How can a nanobody grip a surface where small, nonpolar helical side chains lie among long, charged arginines and glutamates? This site on a PilZ domain-containing protein from Myxococcota calls for close packing without stranding a charge. Nothing here is measured: the structures are models, and every effect on binding is judged from how a predicted interface scored.

Target: MTLGAITIAQGGQGEALAFAGEVLHVVIERAYAPGAPLSITLAREAGALSLSGKTIGSKRREDGRFDVRVRLVSLRREDRATLEALAAVRG

Starting nanobody: QVQLVESGGGLVQPRGSLRLSCAASGFTFPPALWSWYRQAPGKEREMVSTIIVSTGTTNYSDSVKGRFTISRDNAKNTVYLHMNSLKPEDTAVYYCNALTLFTEPWGQGTQVTVSS

A model of the two together, with the target as the first chain:
Amino acid sequence: MTLGAITIAQGGQGEALAFAGEVLHVVIERAYAPGAPLSITLAREAGALSLSGKTIGSKRREDGRFDVRVRLVSLRREDRATLEALAAVRG
Amino acid sequence: QVQLVESGGGLVQPRGSLRLSCAASGFTFPPALWSWYRQAPGKEREMVSTIIVSTGTTNYSDSVKGRFTISRDNAKNTVYLHMNSLKPEDTAVYYCNALTLFTEPWGQGTQVTVSS
């Protein structure tokens, strides 16, 4: 169960899988170098989340997509609460 | 199917108080997050308050901090918004929203009008 569909402004689409410790785990079509800035839109029925972060690392999956870990920055309290709730019920 | 029903809205004088209720029914999976939103005429819907079920952690928009309190009653499957020190700017339709495993149902809303 994913946290929701995502779009990356720097390129690529995929899903958010987990959130903990201000780190978002996503699966997307491409890799990013460590430290790369990312702007992520997470789709929700109640309204999209706009998130910013920096890539920690990428790992190629067997299906050809990448597990990418993103350290979120400047995360608003309400967005953190939403991500924590999504992770608790869907993660 | 999940249904959320808001109640407790009405007309109130400035500096008055109201308690909104959001009663929930029909859940297969319990909510992880309860939220109150509001929408004034001609404006976008905005977050008012949230509560995380597992931790009890609450959040409030800056415009309502110190005046509004969100709470919930597990036994009644009900969430409340206690509104104090009401201002004309708080006039809006107030909506309850729940984040569940698959859906984020909305209530139909309850009107709060604070006289000017």
């Amino acid at each position: 169960m994913t946290l929701g569909a995502i779009t990356i402004a720097q390129g690529g689409q995929g899903e958010a899988l987990a959130f903990a410790g201000e780190v978002l785990h996503v699966v997307i079509e491409r890799a990013y170098a460590p430290g790369a800035p990312l702007s992520i839109t997470l789709a929700r029925e109640a309204g999209a989340l706009s998130l910013s972060g920096k890539t920690i690392g990428s790992k190629r999956r067997e299906d050809g997509r990448f597990d990418v870990r993103v350290r979120l920055v400047s995360l608003r309290r309400e967005d953190r609460a939403t991500l924590e709730a999504l992770a608790a019920v869907r993660g | 199917q999940v249904q959320l029903v808001e109640s407790g809205g009405g007309l109130v004088q400035p500096r008055g108080s109201l308690r909104l209720s959001c009663a929930a029914s029909g859940f297969t999976f319990p909510p992880a997050l309860w939220s109150w939103y509001r929408q004034a005429p001609g404006k976008e819907r905005e977050m008012v308050s949230t509560i995380i079920v597992s931790t009890g952690t609450t959040n409030y928009s800056d415009s309502v901090k110190g005046r509004f309190t969100i709470s919930r009653d597990n036994a009644k499957n009900t969430v409340y918004l206690h509104m104090n020190s009401l201002k004309p700017e708080d006039t809006a339709v107030y909506y309850c929203n729940a984040l569940t495993l698959f859906t984020e149902p909305w209530g139909q809303g309850t009107q709060v009008t604070v006289s000017s």

Residues are numbered sequentially along each chain, not by an antibody scheme. All changes are in the binder, and the starting design is the first lead.

What does E104T do in CDR3, where the glutamate forms a salt bridge with target R44 and hydrogen-bonds to target E45? Predicted affinity decreases, and the lead stays. The variant cannot be placed reliably, perhaps because short, neutral threonine offers R44 no countercharge.

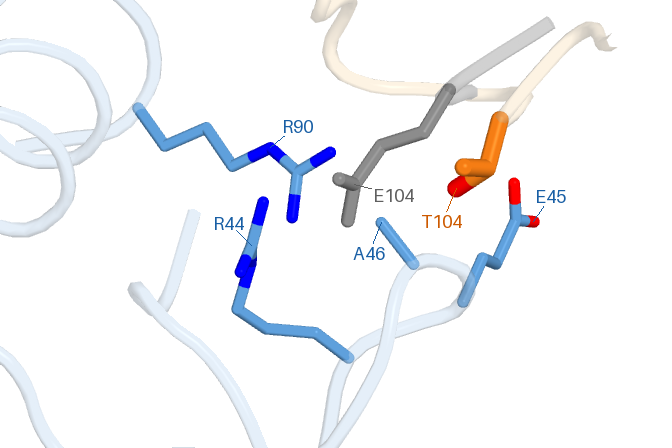
E104T overlaid on the earlier pose near target R44, E45, A46 and R90, with the old side chain gray, the new one orange and target residues blue. Each close-up shows one of several predicted models, with close polar atoms joined by dashes; the description keeps to bonds found in a majority of the models.

How does N59R fare in CDR2, where asparagine rests against target R77? It ranks worse and is dropped. Its position on the target is uncertain, but repulsion between the two arginines is plausible.

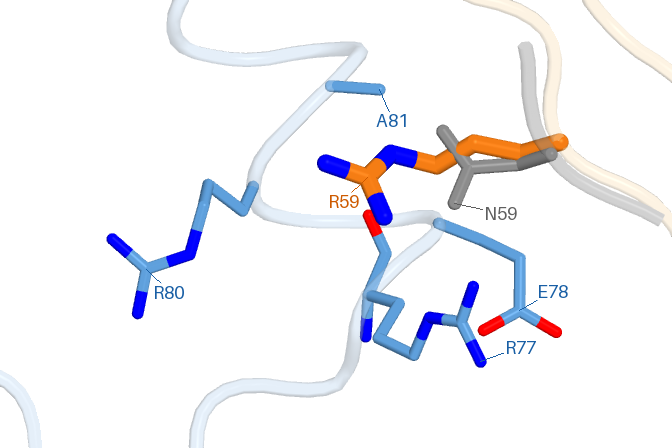
N59R beside target R77, E78, R80 and A81.

CDR1's L33 lies against target A85; what follows from L33I? The change is predicted to weaken binding and is discarded. No dependable arrangement emerges, though isoleucine's branch near the backbone may fit the helix less well.

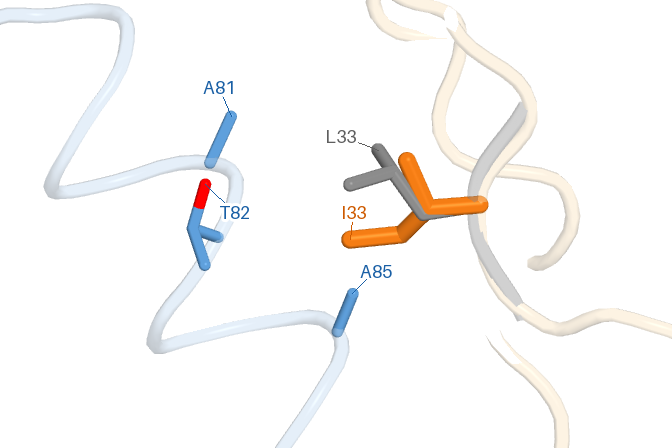
L33I overlaid on the earlier pose near target A81, T82 and A85.

What about L101R, at a CDR3 leucine that touches target M1, V89 and R90 and hydrogen-bonds to R90 through its backbone? Predicted affinity increases, making this the current lead. Arginine keeps that bond and the M1 and V89 contacts, stops packing against R90, and adds a hydrogen bond to V89's backbone. Its long stem probably stands in for leucine while its tip bonds near the helix end. Binder N59 also gains a hydrogen bond to target R77.

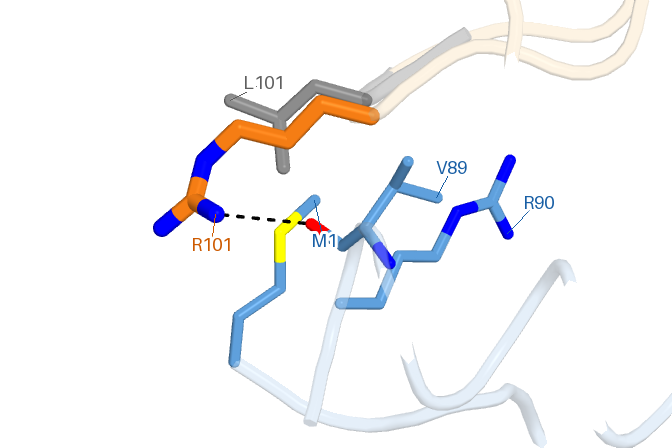
L101R with target M1, V89 and R90.

What happens when L33F, L99E and R101P replace residues touching target A85, A85 and L86, and M1, V89 and R90, respectively? The variant ranks far worse and is set aside. It has no convincing fit. Added bulk, a charge on a nonpolar patch and proline's missing backbone NH are all suspects.

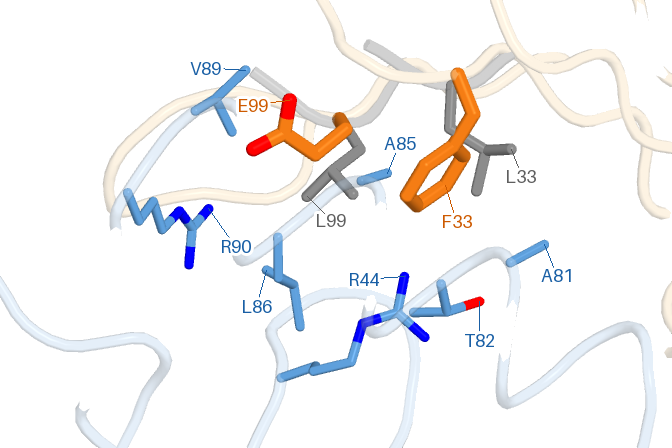
L33F and L99E overlaid on the earlier pose near target A81, T82, A85 and L86.

What is the effect of R101G, given the arginine's contacts with target M1, V89 and R90? Predicted affinity decreases sharply, so R101 stays. The model finds no reliable placement, suggesting that the side chain anchors CDR3, although glycine may also loosen the loop.

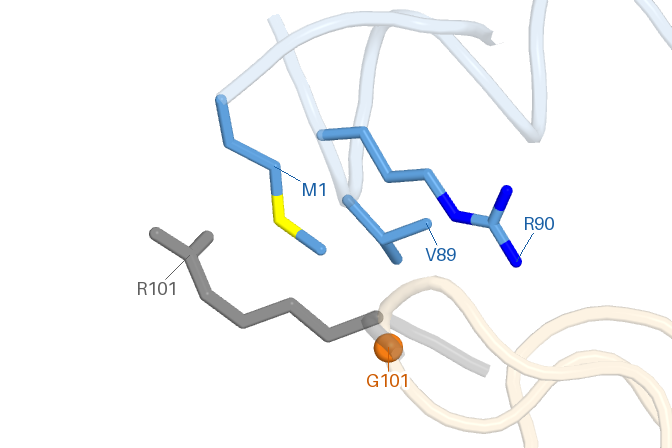
R101G overlaid on the earlier pose near target M1, V89 and R90.

How do W34Y, T100S and E104D fare together, when W34 has no steady target contact, T100's backbone bonds to target R90, and E104 engages target R44, E45 and A46? The variant is predicted to bind more tightly and becomes the lead. Y34 still lacks a steady contact, S100 keeps the backbone bond, and D104 preserves the salt bridge. Binder L33 now reaches target T82, and binder N97 hydrogen-bonds to R44. The shorter acid may let the surfaces settle closer, but no single change can claim the credit.

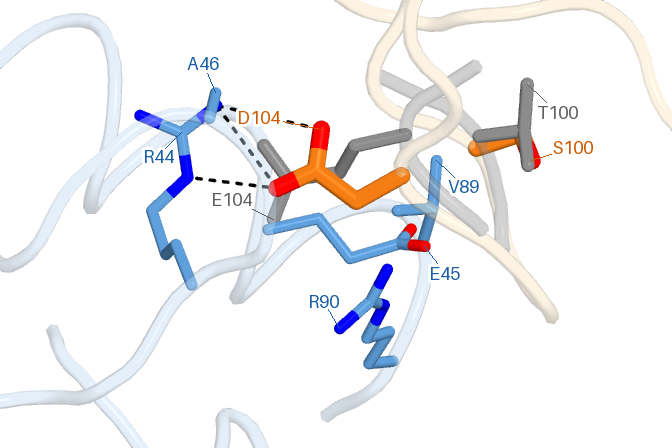
E104D and T100S with target R44, E45, A46, V89 and R90.

CDR3's T103 only grazes target E45 and R90; what does T103L do? It ranks worse and is not kept. Leucine is just as peripheral, and binder D104 even gains a hydrogen bond to target A46's backbone, so the contacts leave the decline unexplained.

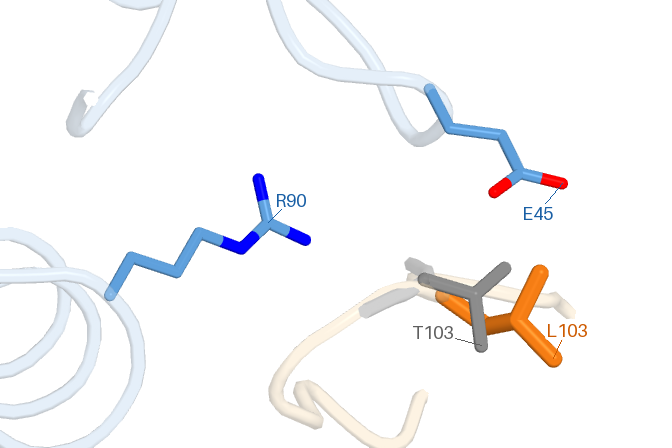
T103L near target E45 and R90.

What comes of P31I, I52V and S100T, where P31 makes no steady contact, I52 rests on target A81, and S100's backbone bonds to target R90? They are predicted to weaken binding greatly, and the lead stands. I31 also lacks a steady contact, T100 keeps the bond, and V52 scarcely reaches A81. Binder D104 gains a salt bridge with R90 but approaches the like-charged target E45, while the L33 contact with T82 and the N97 bond to R44 disappear. Thinner packing may contribute, though the causes are entangled.

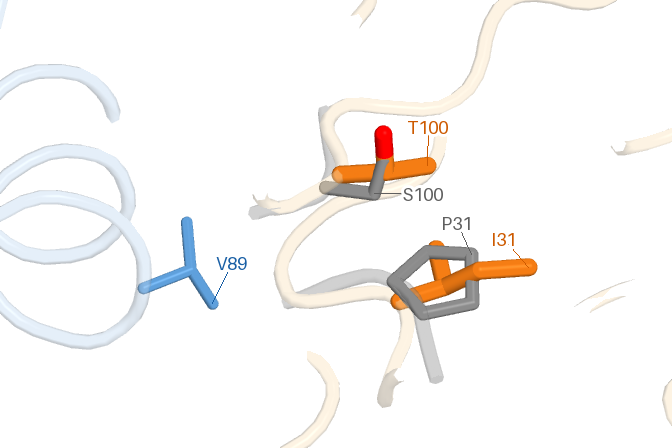
S100T and P31I, with target V89.

How about N59E, F102I and D104Y, at residues that meet target R77, M1, and the R44 to A46 loop, respectively? Predicted affinity decreases steeply, and none is retained. The binding geometry is unresolved. Losing the acid opposite R44 would echo E104T, but the other changes may matter too.

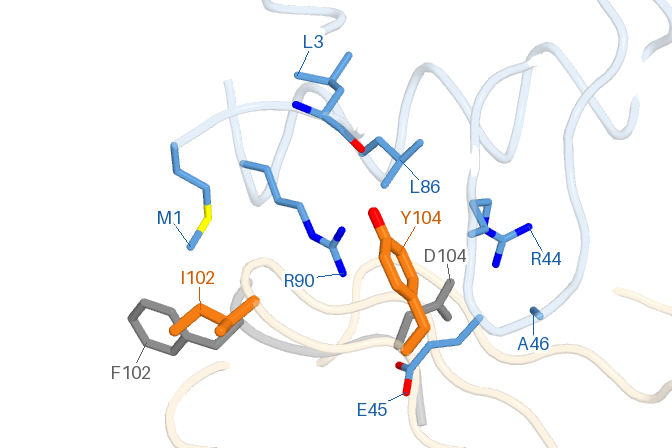
D104Y and F102I overlaid on the earlier pose near target M1, R44, E45, A46 and R90.

What do S100G, R101K and T103L do along CDR3, where S100 bonds to target R90, R101 engages M1, V89 and R90, and T103 skims E45 and R90? The variant ranks far worse and is dropped. The backbone bonds to R90 survive and L103 stays peripheral, but lysine loses M1 and the hydrogen bond to V89. Positive charge alone may not replace arginine, although T103L was already unfavorable by itself.

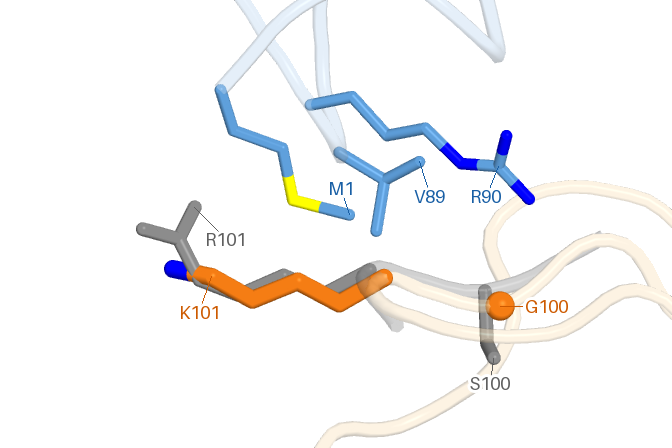
R101K and S100G with target M1, V89 and R90.

CDR1's F29 has no steady contact with the target; how does F29E turn out? It is predicted to strengthen binding and joins the lead. Glutamate has no steady contact either, while distant binder D104 gains a hydrogen bond to target A46's backbone. That bond also appeared with T103L, so the reason remains unclear.

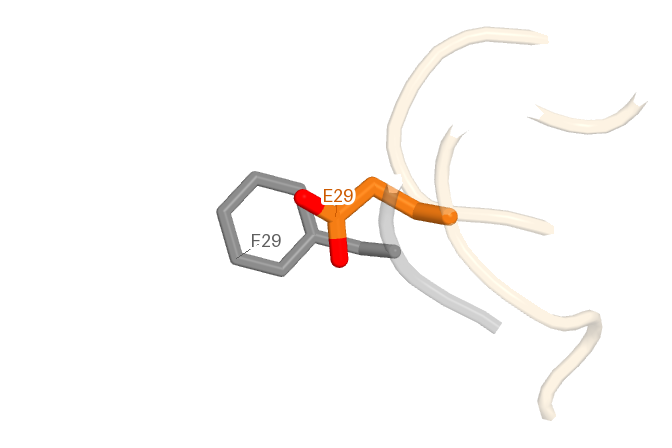
F29E, with no target residue close enough to be drawn.

What results from T50Y, R101W and T103Y, when CDR2's T50 brushes target E78 and A81, R101 holds M1, V89 and R90, and T103 grazes E45 and R90? The variant is predicted to bind far more weakly, leaving the lead unchanged. No trustworthy complex emerges. The rings may crowd the interface, and tryptophan lacks arginine's flexible reach.

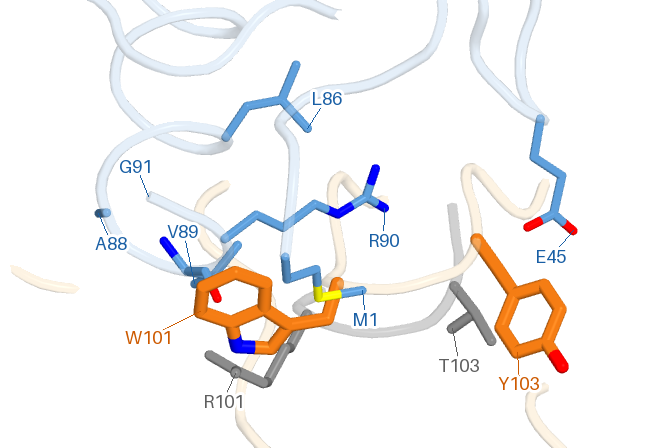
R101W and T103Y overlaid on the earlier pose near target M1, E45, V89 and R90.

And L33S, S100W and R101W, where L33 covers target A81, T82 and A85, S100 bonds to R90, and R101 meets M1, V89 and R90? This combination ranks far worse and is discarded. Its placement is uncertain; lost nonpolar packing at 33 and extra bulk in CDR3 could both contribute.

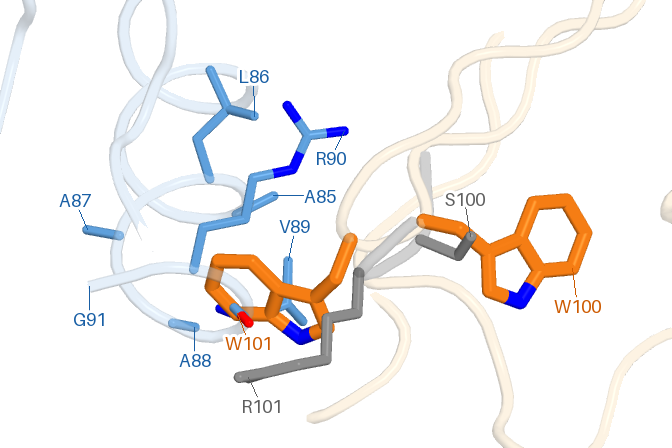
R101W and S100W overlaid on the earlier pose near target A85, L86, V89 and R90.

What does I52M do in CDR2, where isoleucine contacts only target A81? Predicted affinity increases, and the variant becomes the current lead. Methionine spans A81, E84 and A85, probably because its long, unbranched chain can lie along the helix.

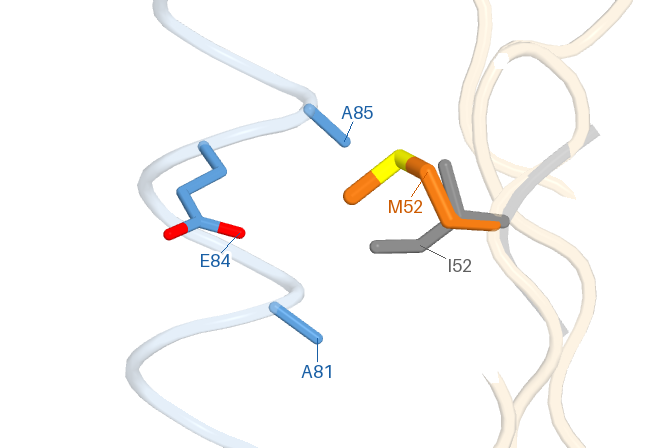
I52M with target A81, E84 and A85.

With M52 lying across target A81, E84 and A85, what is the effect of M52V? It is predicted to weaken binding substantially, so methionine stays. Valine hardly reaches A81, and a hydrogen bond gained between binder N59 and target R77 does not compensate. Reach appears to matter at 52.

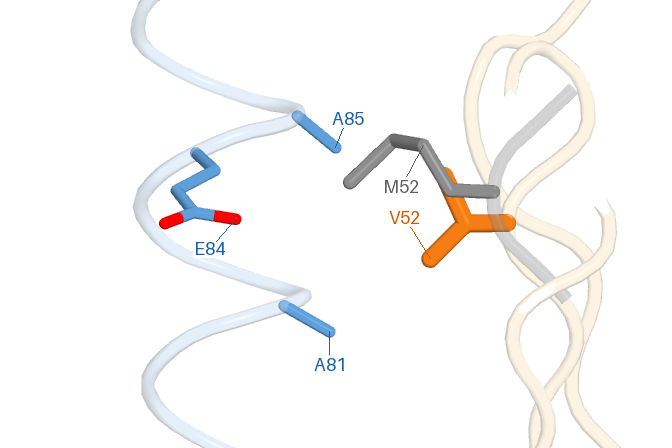
M52V with target A81, E84 and A85.

The best design overall carries F29E, W34Y, I52M, T100S, R101 in place of L101, and E104D. It ranks far better than the start, and its interface is predicted with confidence.

Final nanobody: QVQLVESGGGLVQPRGSLRLSCAASGFTEPPALYSWYRQAPGKEREMVSTIMVSTGTTNYSDSVKGRFTISRDNAKNTVYLHMNSLKPEDTAVYYCNALSRFTDPWGQGTQVTVSS

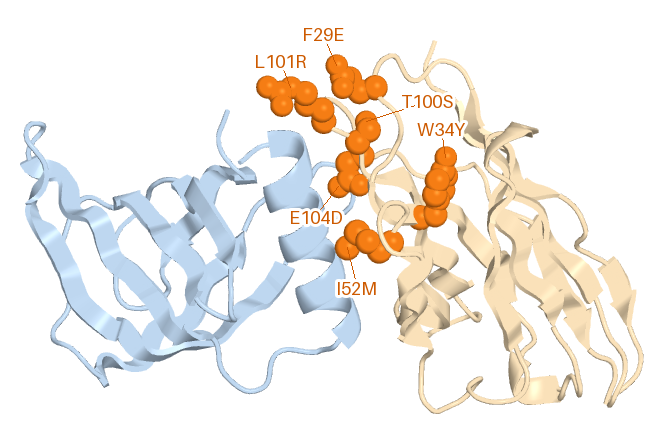
The final complex, with the target pale blue, the binder pale orange and side chains that differ from the start as orange spheres.

For this target, the predictions favor nonpolar cover over the helix face from A81 to L86, supplied by binder A32, L33, L99 and a long, flexible methionine at 52. They favor arginine at binder 101, packing against target M1 and V89 and hydrogen-bonding to V89 and R90. At the target's R44 to A46 loop, they favor an acid at binder 104, flanked by N97 and W106. Glutamate at binder 29 is also preferred, for unclear reasons.

The predictions argue against valine at binder 52, glycine at 101, threonine at 104, isoleucine at 33, leucine at 103, and arginine at 59 facing target R77. New aromatic bulk in CDR3 also looks unfavorable, though it appears only alongside other changes.